The starting design is an 82-residue minibinder that rests its second and third helices against the target, 7,8-dihydroneopterin aldolase. All structures and binding effects described here are model predictions, and experiments might show something different.

Target sequence: MKSYILLENLTFYANHGVFQQETIVGNLYTVNLKLEIDLEKPSRTDNLEDTVSYAEIYEQVKKEMMIPSKLLEHVAGRIIRNLKSNFPLVETVEIKVSKRNPPMGGQLDCASVVLIG

Starting binder sequence: DQEAIAELERLIAMAKEVYNLPERDVPAVERLYNGVQRWFRRHGDSKNPEVQRLFKELLGLFKAAHEKMMDLQLEEIKRNGH

In silico complex, binder last:
């Protein structure tokens, strides 16, 4: 059985990047997670200890998002490493970090990075 | 500078309103953030001390509103049984 936990549209205001507007004002971010976890056992037992806490995962994502990085790849990488270290049941993390930009001449609504590890 | 100050005062009032919302409202935070971004592009290089003071006040209020949004987001996650 392949099984996943999805945490969708986690929203943060953060100061990642290198431009003055980004380091002073910041940007709005959306984080989407797909966590590969074997859920067969909790699907039978209904036991909280057999799965992972969404609230605890959120707190770790929040912690990493609040530490500025120059690159979105770097913050995404930190989150993958943090989640795999703190939640041993998680086999694979797919993360999408999306930076919301207001249209500067109307070209982009957001820029995203996707890492799988 | 009068236009810059007037816009900051409007954004400060908006930040206070967003902070006092009883539930998480991502579009409201996004509208506030977009207003702050637009203001910074037009006036962020101002050397006027009053403009700088109001902008620092605005950033503090926006940060407080965002911290509240994150707390509400966590509570939503907990209510959904996770």
């Amino acid at each position: 059985m392949k099984s996943y936990i999805l945490l969708e549209n986690l929203t943060f205001y953060a100061n990642h990047g290198v431009f003055q507007q980004e380091t002073i004002v910041g940007n709005l971010y959306t984080v989407n997670l797909k966590l590969e976890i074997d859920l067969e056992k909790p699907s039978r037992t209904d036991n909280l200890e057999d799965t992972v806490s969404y609230a605890e995962i959120y707190e770790q994502v929040k912690k990493e998002m609040m530490i500025p990085s120059k690159l979105l790849e770097h913050v995404a990488g930190r989150i993958i490493r943090n989640l795999k270290s703190n939640f041993p049941l998680v086999e694979t993390v797919e993360i999408k970090v999306s930076k919301r930009n207001p249209p500067m001449g109307g070209q982009l609504d957001c820029a995203s990075v996707v890492l799988i590890g | 500078d009068q236009e810059a100050i007037a816009e900051l005062e409007r954004l400060i009032a908006m930040a206070k309103e967003v902070y006092n919302l009883p539930e998480r409202d991502v579009p409201a935070v996004e509208r506030l953030y977009n207003g702050v971004q637009r203001w910074f592009r037009r006036h962020g290089d101002s050397k006027n001390p009053e403009v700088q003071r109001l902008f620092k006040e605005l950033l503090g209020l926006f940060k407080a509103a965002h911290e509240k949004m994150m707390d509400l987001q966590l509570e939503e996650i907990k209510r959904n049984g996770h």

On helix 2, binder F40 lies against target Q20, Q21, I24 and V25, while binder E30 forms a salt bridge with target R100. Helix 3 runs from target I24 past the strand spanning L10 to Y13 and along the target helix bearing Y54, Y58, K62 and M66. The binder ends in a loop, where its H82 hydrogen-bonds to the target backbone. Each trial is compared with the baseline, the best design up to that point.

## Trial 1: H66Y

H66Y leaves predicted affinity about the same and is not kept. On binder helix 3, histidine contacts target F12, Y13 and M66 and hydrogen-bonds to the Y13 backbone. Tyrosine retains only the packing against Y13, which suggests that the other contacts bring little net benefit.

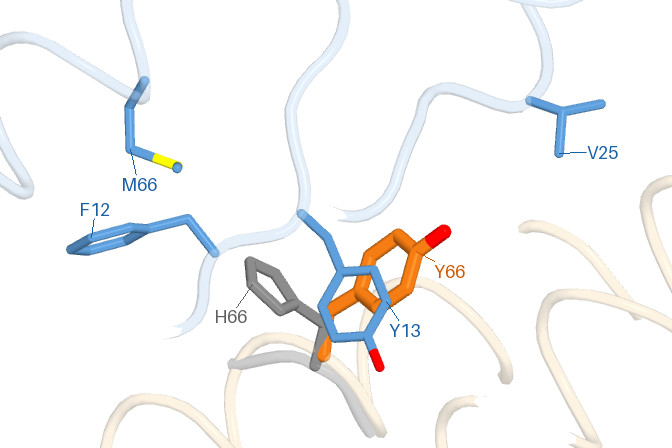
H66Y beside target F12, Y13, V25 and M66, with the old side chain gray, the new one orange and target residues blue. Throughout, dashed lines are the polar contacts of just the one model drawn; some don't hold up in repeat predictions, and the text doesn't count them.

## Trial 2: R41A

With R41A, the design is expected to bind about as well as before, so the baseline stands. Arginine on helix 2 reaches target M104, whereas alanine only grazes target Q21. The M104 contact appears dispensable.

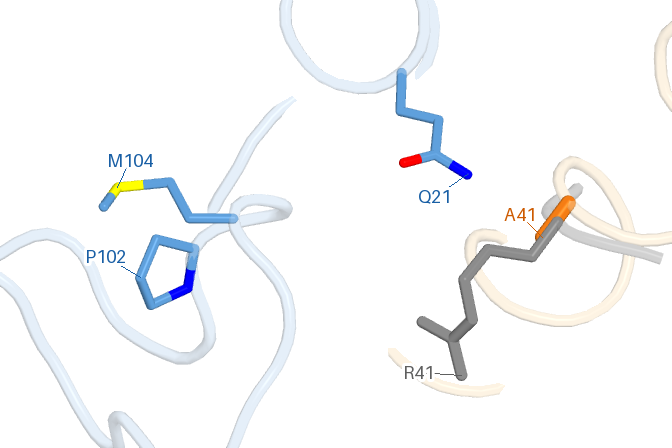
R41A with target Q21, P102 and M104.

## Trial 3: M70I

Predicted affinity falls with M70I, and methionine stays. From helix 3, it lies against target F12, K62 and M66, and its backbone hydrogen-bonds to target Y58. Isoleucine keeps only the K62 contact, probably because its shorter, branched side chain cannot extend across this largely nonpolar patch.

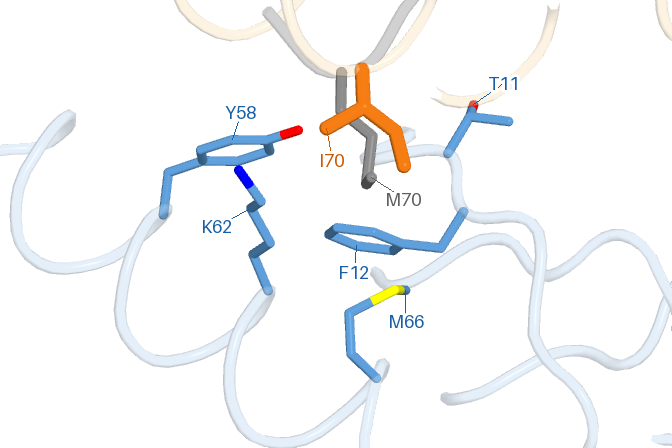
M70I among target T11, F12, Y58, K62 and M66.

## Trial 4: H66V

H66V makes no appreciable difference to predicted affinity and is set aside. Like tyrosine, valine contacts only target Y13. A small nonpolar side chain thus does about as well as histidine, despite giving up the hydrogen bond.

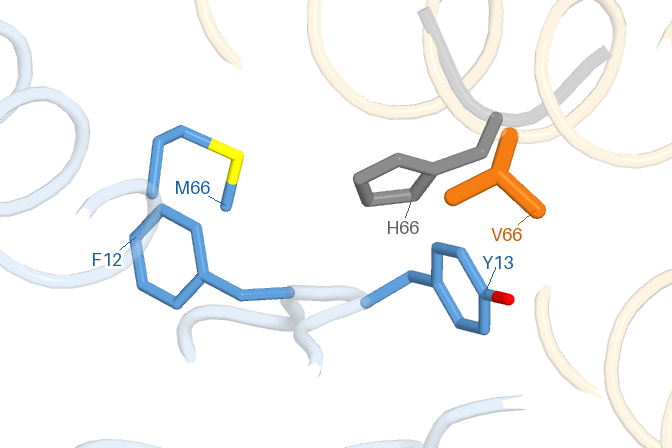
H66V next to target F12, Y13 and M66.

## Trial 5: H82F

Predicted affinity holds steady with H82F, leaving the baseline in place. At the binder's C terminus, phenylalanine trades packing against target Y54 for contacts with target L48, V52 and S53. The backbone hydrogen bonds to target Y54 and A55 persist, and they may matter more than the choice of ring.

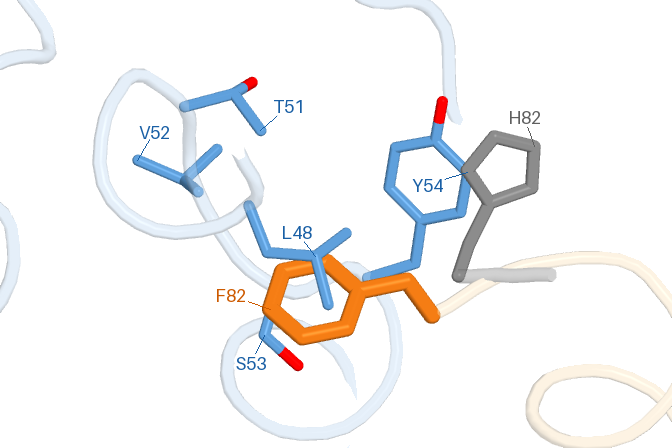
H82F with target L48, T51, V52, S53 and Y54.

## Trial 6: Y33V

The Y33V variant is expected to be a stronger binder and becomes the baseline. Tyrosine on helix 2 covers target G26, N27 and L28 and hydrogen-bonds to the first two, while valine simply rests against N27. These losses do not explain the gain. One possibility is that the bulky ring hinders the seating of the helix.

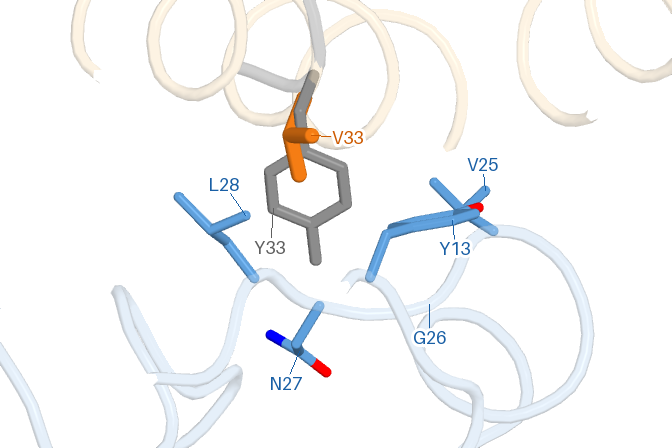
Y33V facing target Y13, V25, G26, N27 and L28.

## Trial 7: V36A

V36A has little effect on predicted affinity and is not carried forward. Shortening this helix 2 side chain nearly removes its contact with target V25. Binder Q37 now lies against that valine and binder N34 meets target N101, which may compensate.

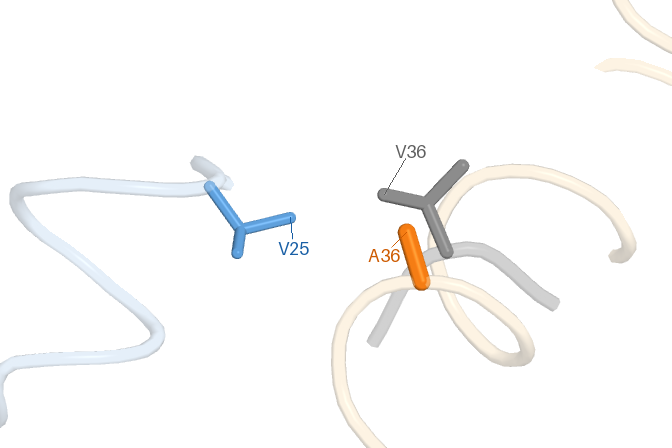
V36A beside target V25.

## Trial 8: F55A

Predicted affinity falls sharply with F55A, so phenylalanine is retained. Its ring on helix 3 sits against target I24, while alanine makes no lasting contact with the target. The loss of hydrophobic packing is a likely cause, although the ring may also support the binder's own fold.

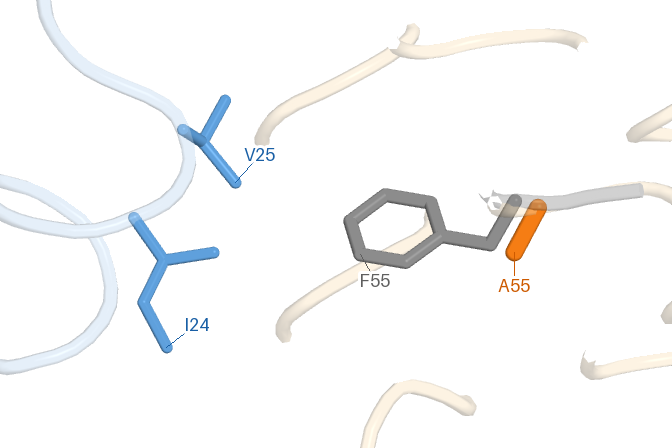
F55A with target I24 and V25.

## Trial 9: H66G

With H66G, predicted affinity rises, and the mutation joins Y33V in the baseline. Glycine gives up histidine's packing and hydrogen bond and only brushes target Y13. Elsewhere, binder V29, Q37 and R41 gain contacts with target L28, N27 and Q21, respectively. Removing the side chain may let the helices settle in a way that tyrosine and valine do not, though those two were tested without Y33V.

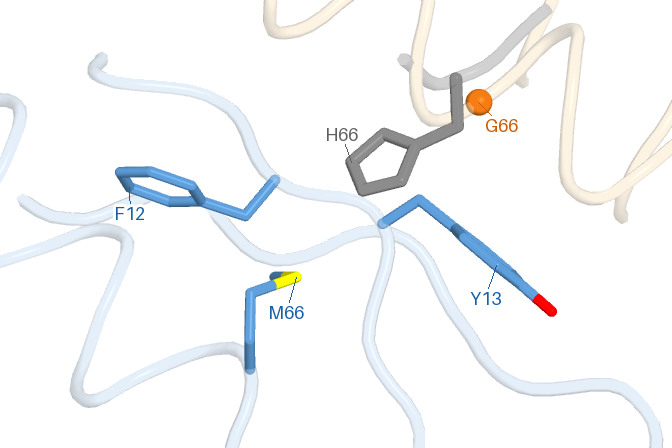
H66G opposite target F12, Y13 and M66.

## Trial 10: M70F

M70F is expected to give a much weaker binder and is dropped. Phenylalanine reaches the same target residues as methionine, F12, K62 and M66, and the backbone bond to target Y58 survives. However, binder E67 loses its salt bridge to target K62, and binder K63 and V29 lose contact with target Y13 and L28. The rigid ring plausibly disturbs the surrounding fit.

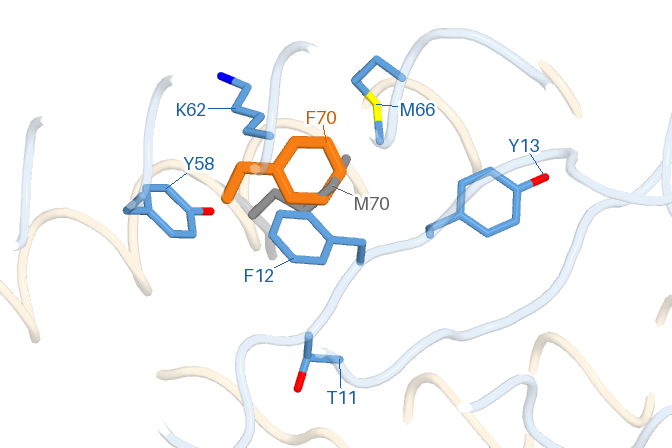
M70F among target T11, F12, Y13, Y58, K62 and M66.

## Trial 11: R41L

Predicted affinity is essentially unchanged by R41L, and arginine remains. Both side chains lie against target Q21. Together with the alanine result, this suggests that the position needs neither a positive charge nor a long side chain.

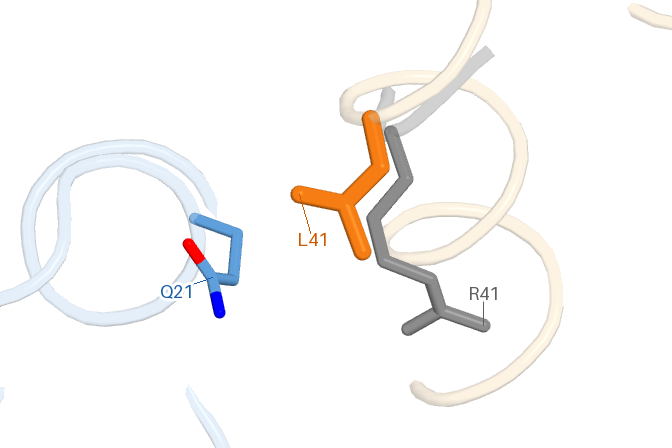
R41L next to target Q21.

## Trial 12: M70G

M70G brings a large fall in predicted affinity and is not kept. The backbone hydrogen bond to target Y58 remains, but this position no longer touches target F12, K62 or M66, and several contacts elsewhere disappear. With isoleucine and phenylalanine also disfavored, the site seems to need both the reach and the flexibility of methionine.

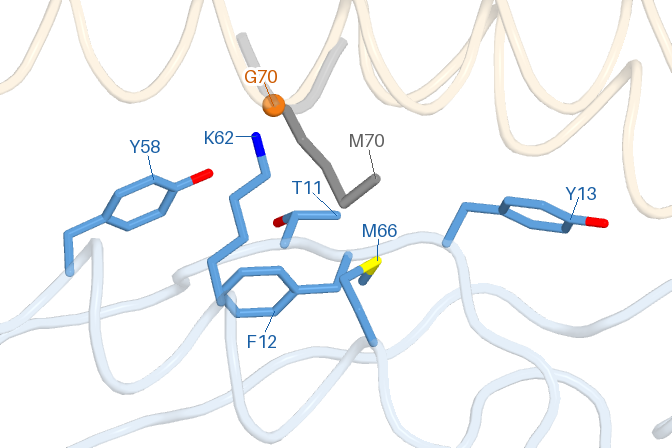
M70G with target T11, F12, Y13, Y58, K62 and M66.

## Trial 13: H82R

The H82R variant is expected to bind about as strongly as the baseline, which stays as it is. The new residue adds hydrogen bonds to target T51, Y54 and A55 but loses contact with target L48. At a chain end, competition from water and the cost of ordering a long side chain may cancel any benefit.

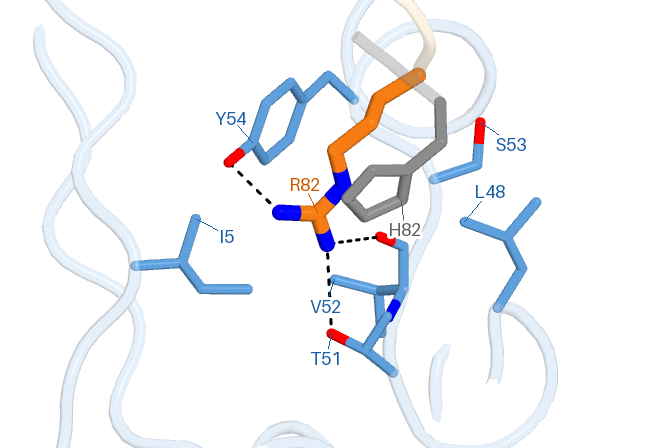
H82R near target I5, L48, T51, V52, S53 and Y54.

## Trial 14: L59Y

L59Y leaves predicted affinity roughly level and is not adopted. Leucine on helix 3 only skims target I24 and V25, and tyrosine has similarly slight contact with I24. The larger side chain is tolerated without forming a close contact of its own.

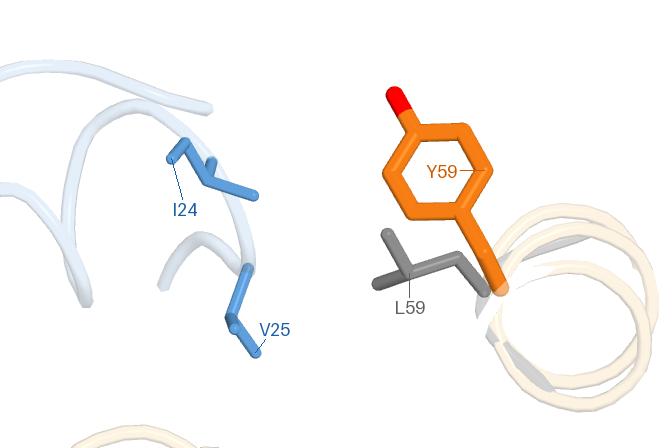
L59Y beside target I24 and V25.

## Trial 15: H82F

Applied to the Y33V/H66G baseline, H82F again produces no clear change in predicted affinity, so histidine stays. Phenylalanine spreads over target L48, T51, V52 and S53 but lacks the hydrogen bonds to V52 and S53. Bonding to the target Y54 backbone is common to every residue tried here.

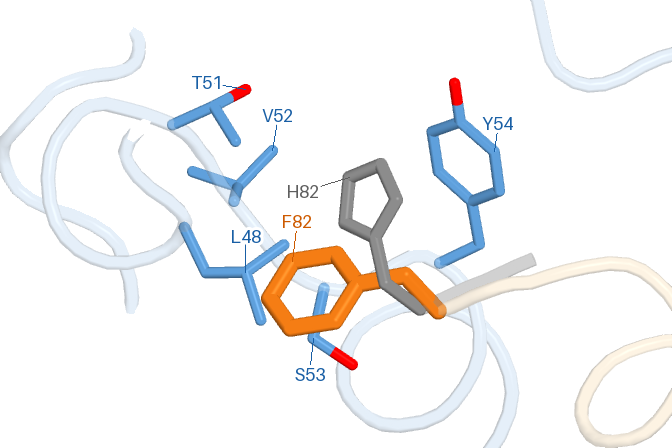
H82F alongside target L48, T51, V52, S53 and Y54.

## Trial 16: F40Y

Predicted affinity hardly moves with F40Y, and the baseline is unchanged. Either ring on helix 2 covers target Q20, Q21, I24 and V25. The added hydroxyl forms no hydrogen bond with the target, so the shared aromatic surface probably does the work.

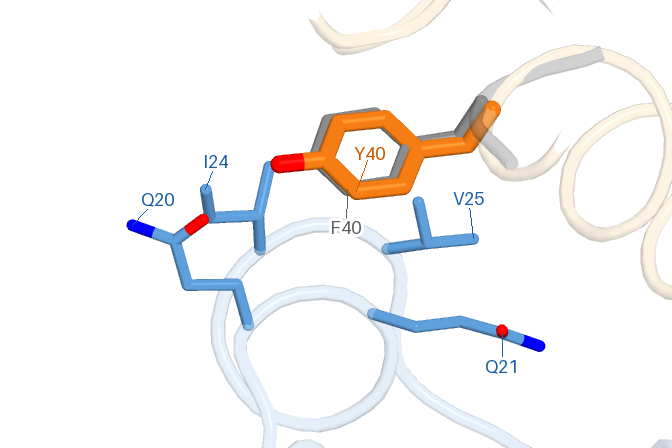
F40Y against target Q20, Q21, I24 and V25.

## Trial 17: F62I

F62I is expected to make a stronger binder and is kept. Phenylalanine on helix 3 touches target Y13 and V25, while isoleucine touches only Y13. Binder V33 now also reaches target Y13, and binder Q37 and F55 meet target V25, although Q37 loses its hydrogen bond to target N27. The smaller hydrophobic side chain may leave its neighbors room to close in.

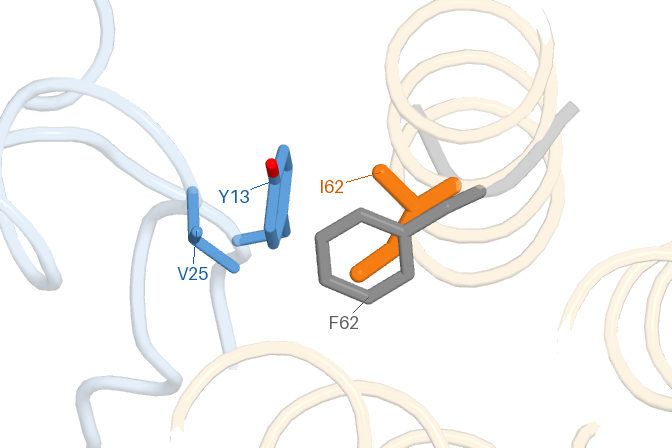
F62I with target Y13 and V25.

## The final design

The best design overall is Y33V/H66G/F62I. It is expected to be a much stronger binder than the starting design, and its interface is predicted with confidence.

Final binder sequence: DQEAIAELERLIAMAKEVYNLPERDVPAVERLVNGVQRWFRRHGDSKNPEVQRLFKELLGLIKAAGEKMMDLQLEEIKRNGH

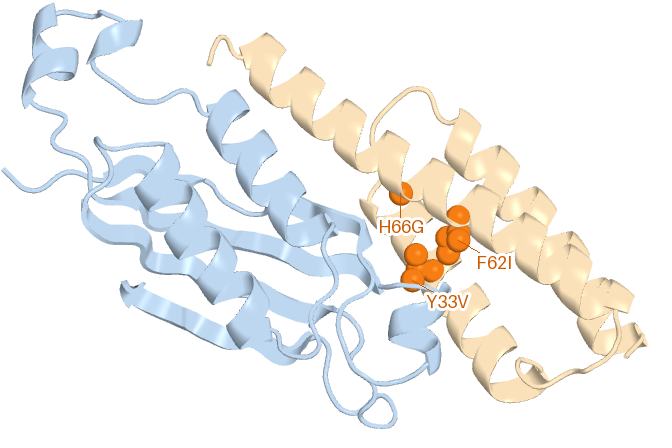
The final complex, with the target pale blue, the binder pale orange and the side chains that differ from the start as orange spheres.

## What the target wants from a binder

The predictions favor well-fitted hydrophobic packing at two sites. Binder position 70 prefers a long, flexible methionine against target F12, K62 and M66, and position 55 prefers the bulk of phenylalanine against target I24 and V25. Nearby, either phenylalanine or tyrosine serves at binder position 40.

Around these anchors, the predictions favor smaller binder residues: valine at 33, isoleucine at 62 and glycine at 66, all near target Y13. The final model also places binder Q73, L74 and I77 along target Y58, with salt bridges from binder E30 to target R100 and from binder E67 and D71 to target K62. No trial tests those positions directly.

The changes to avoid are trimming binder F55 to alanine and replacing binder M70 with a branched side chain, a rigid ring or glycine. The substitutions tried at binder positions 36, 41, 59 and 82 offer little. On this surface, extra contacts or hydrogen bonds at a single residue do not reliably raise predicted affinity, and the fit of the two helices as a whole appears to count for more.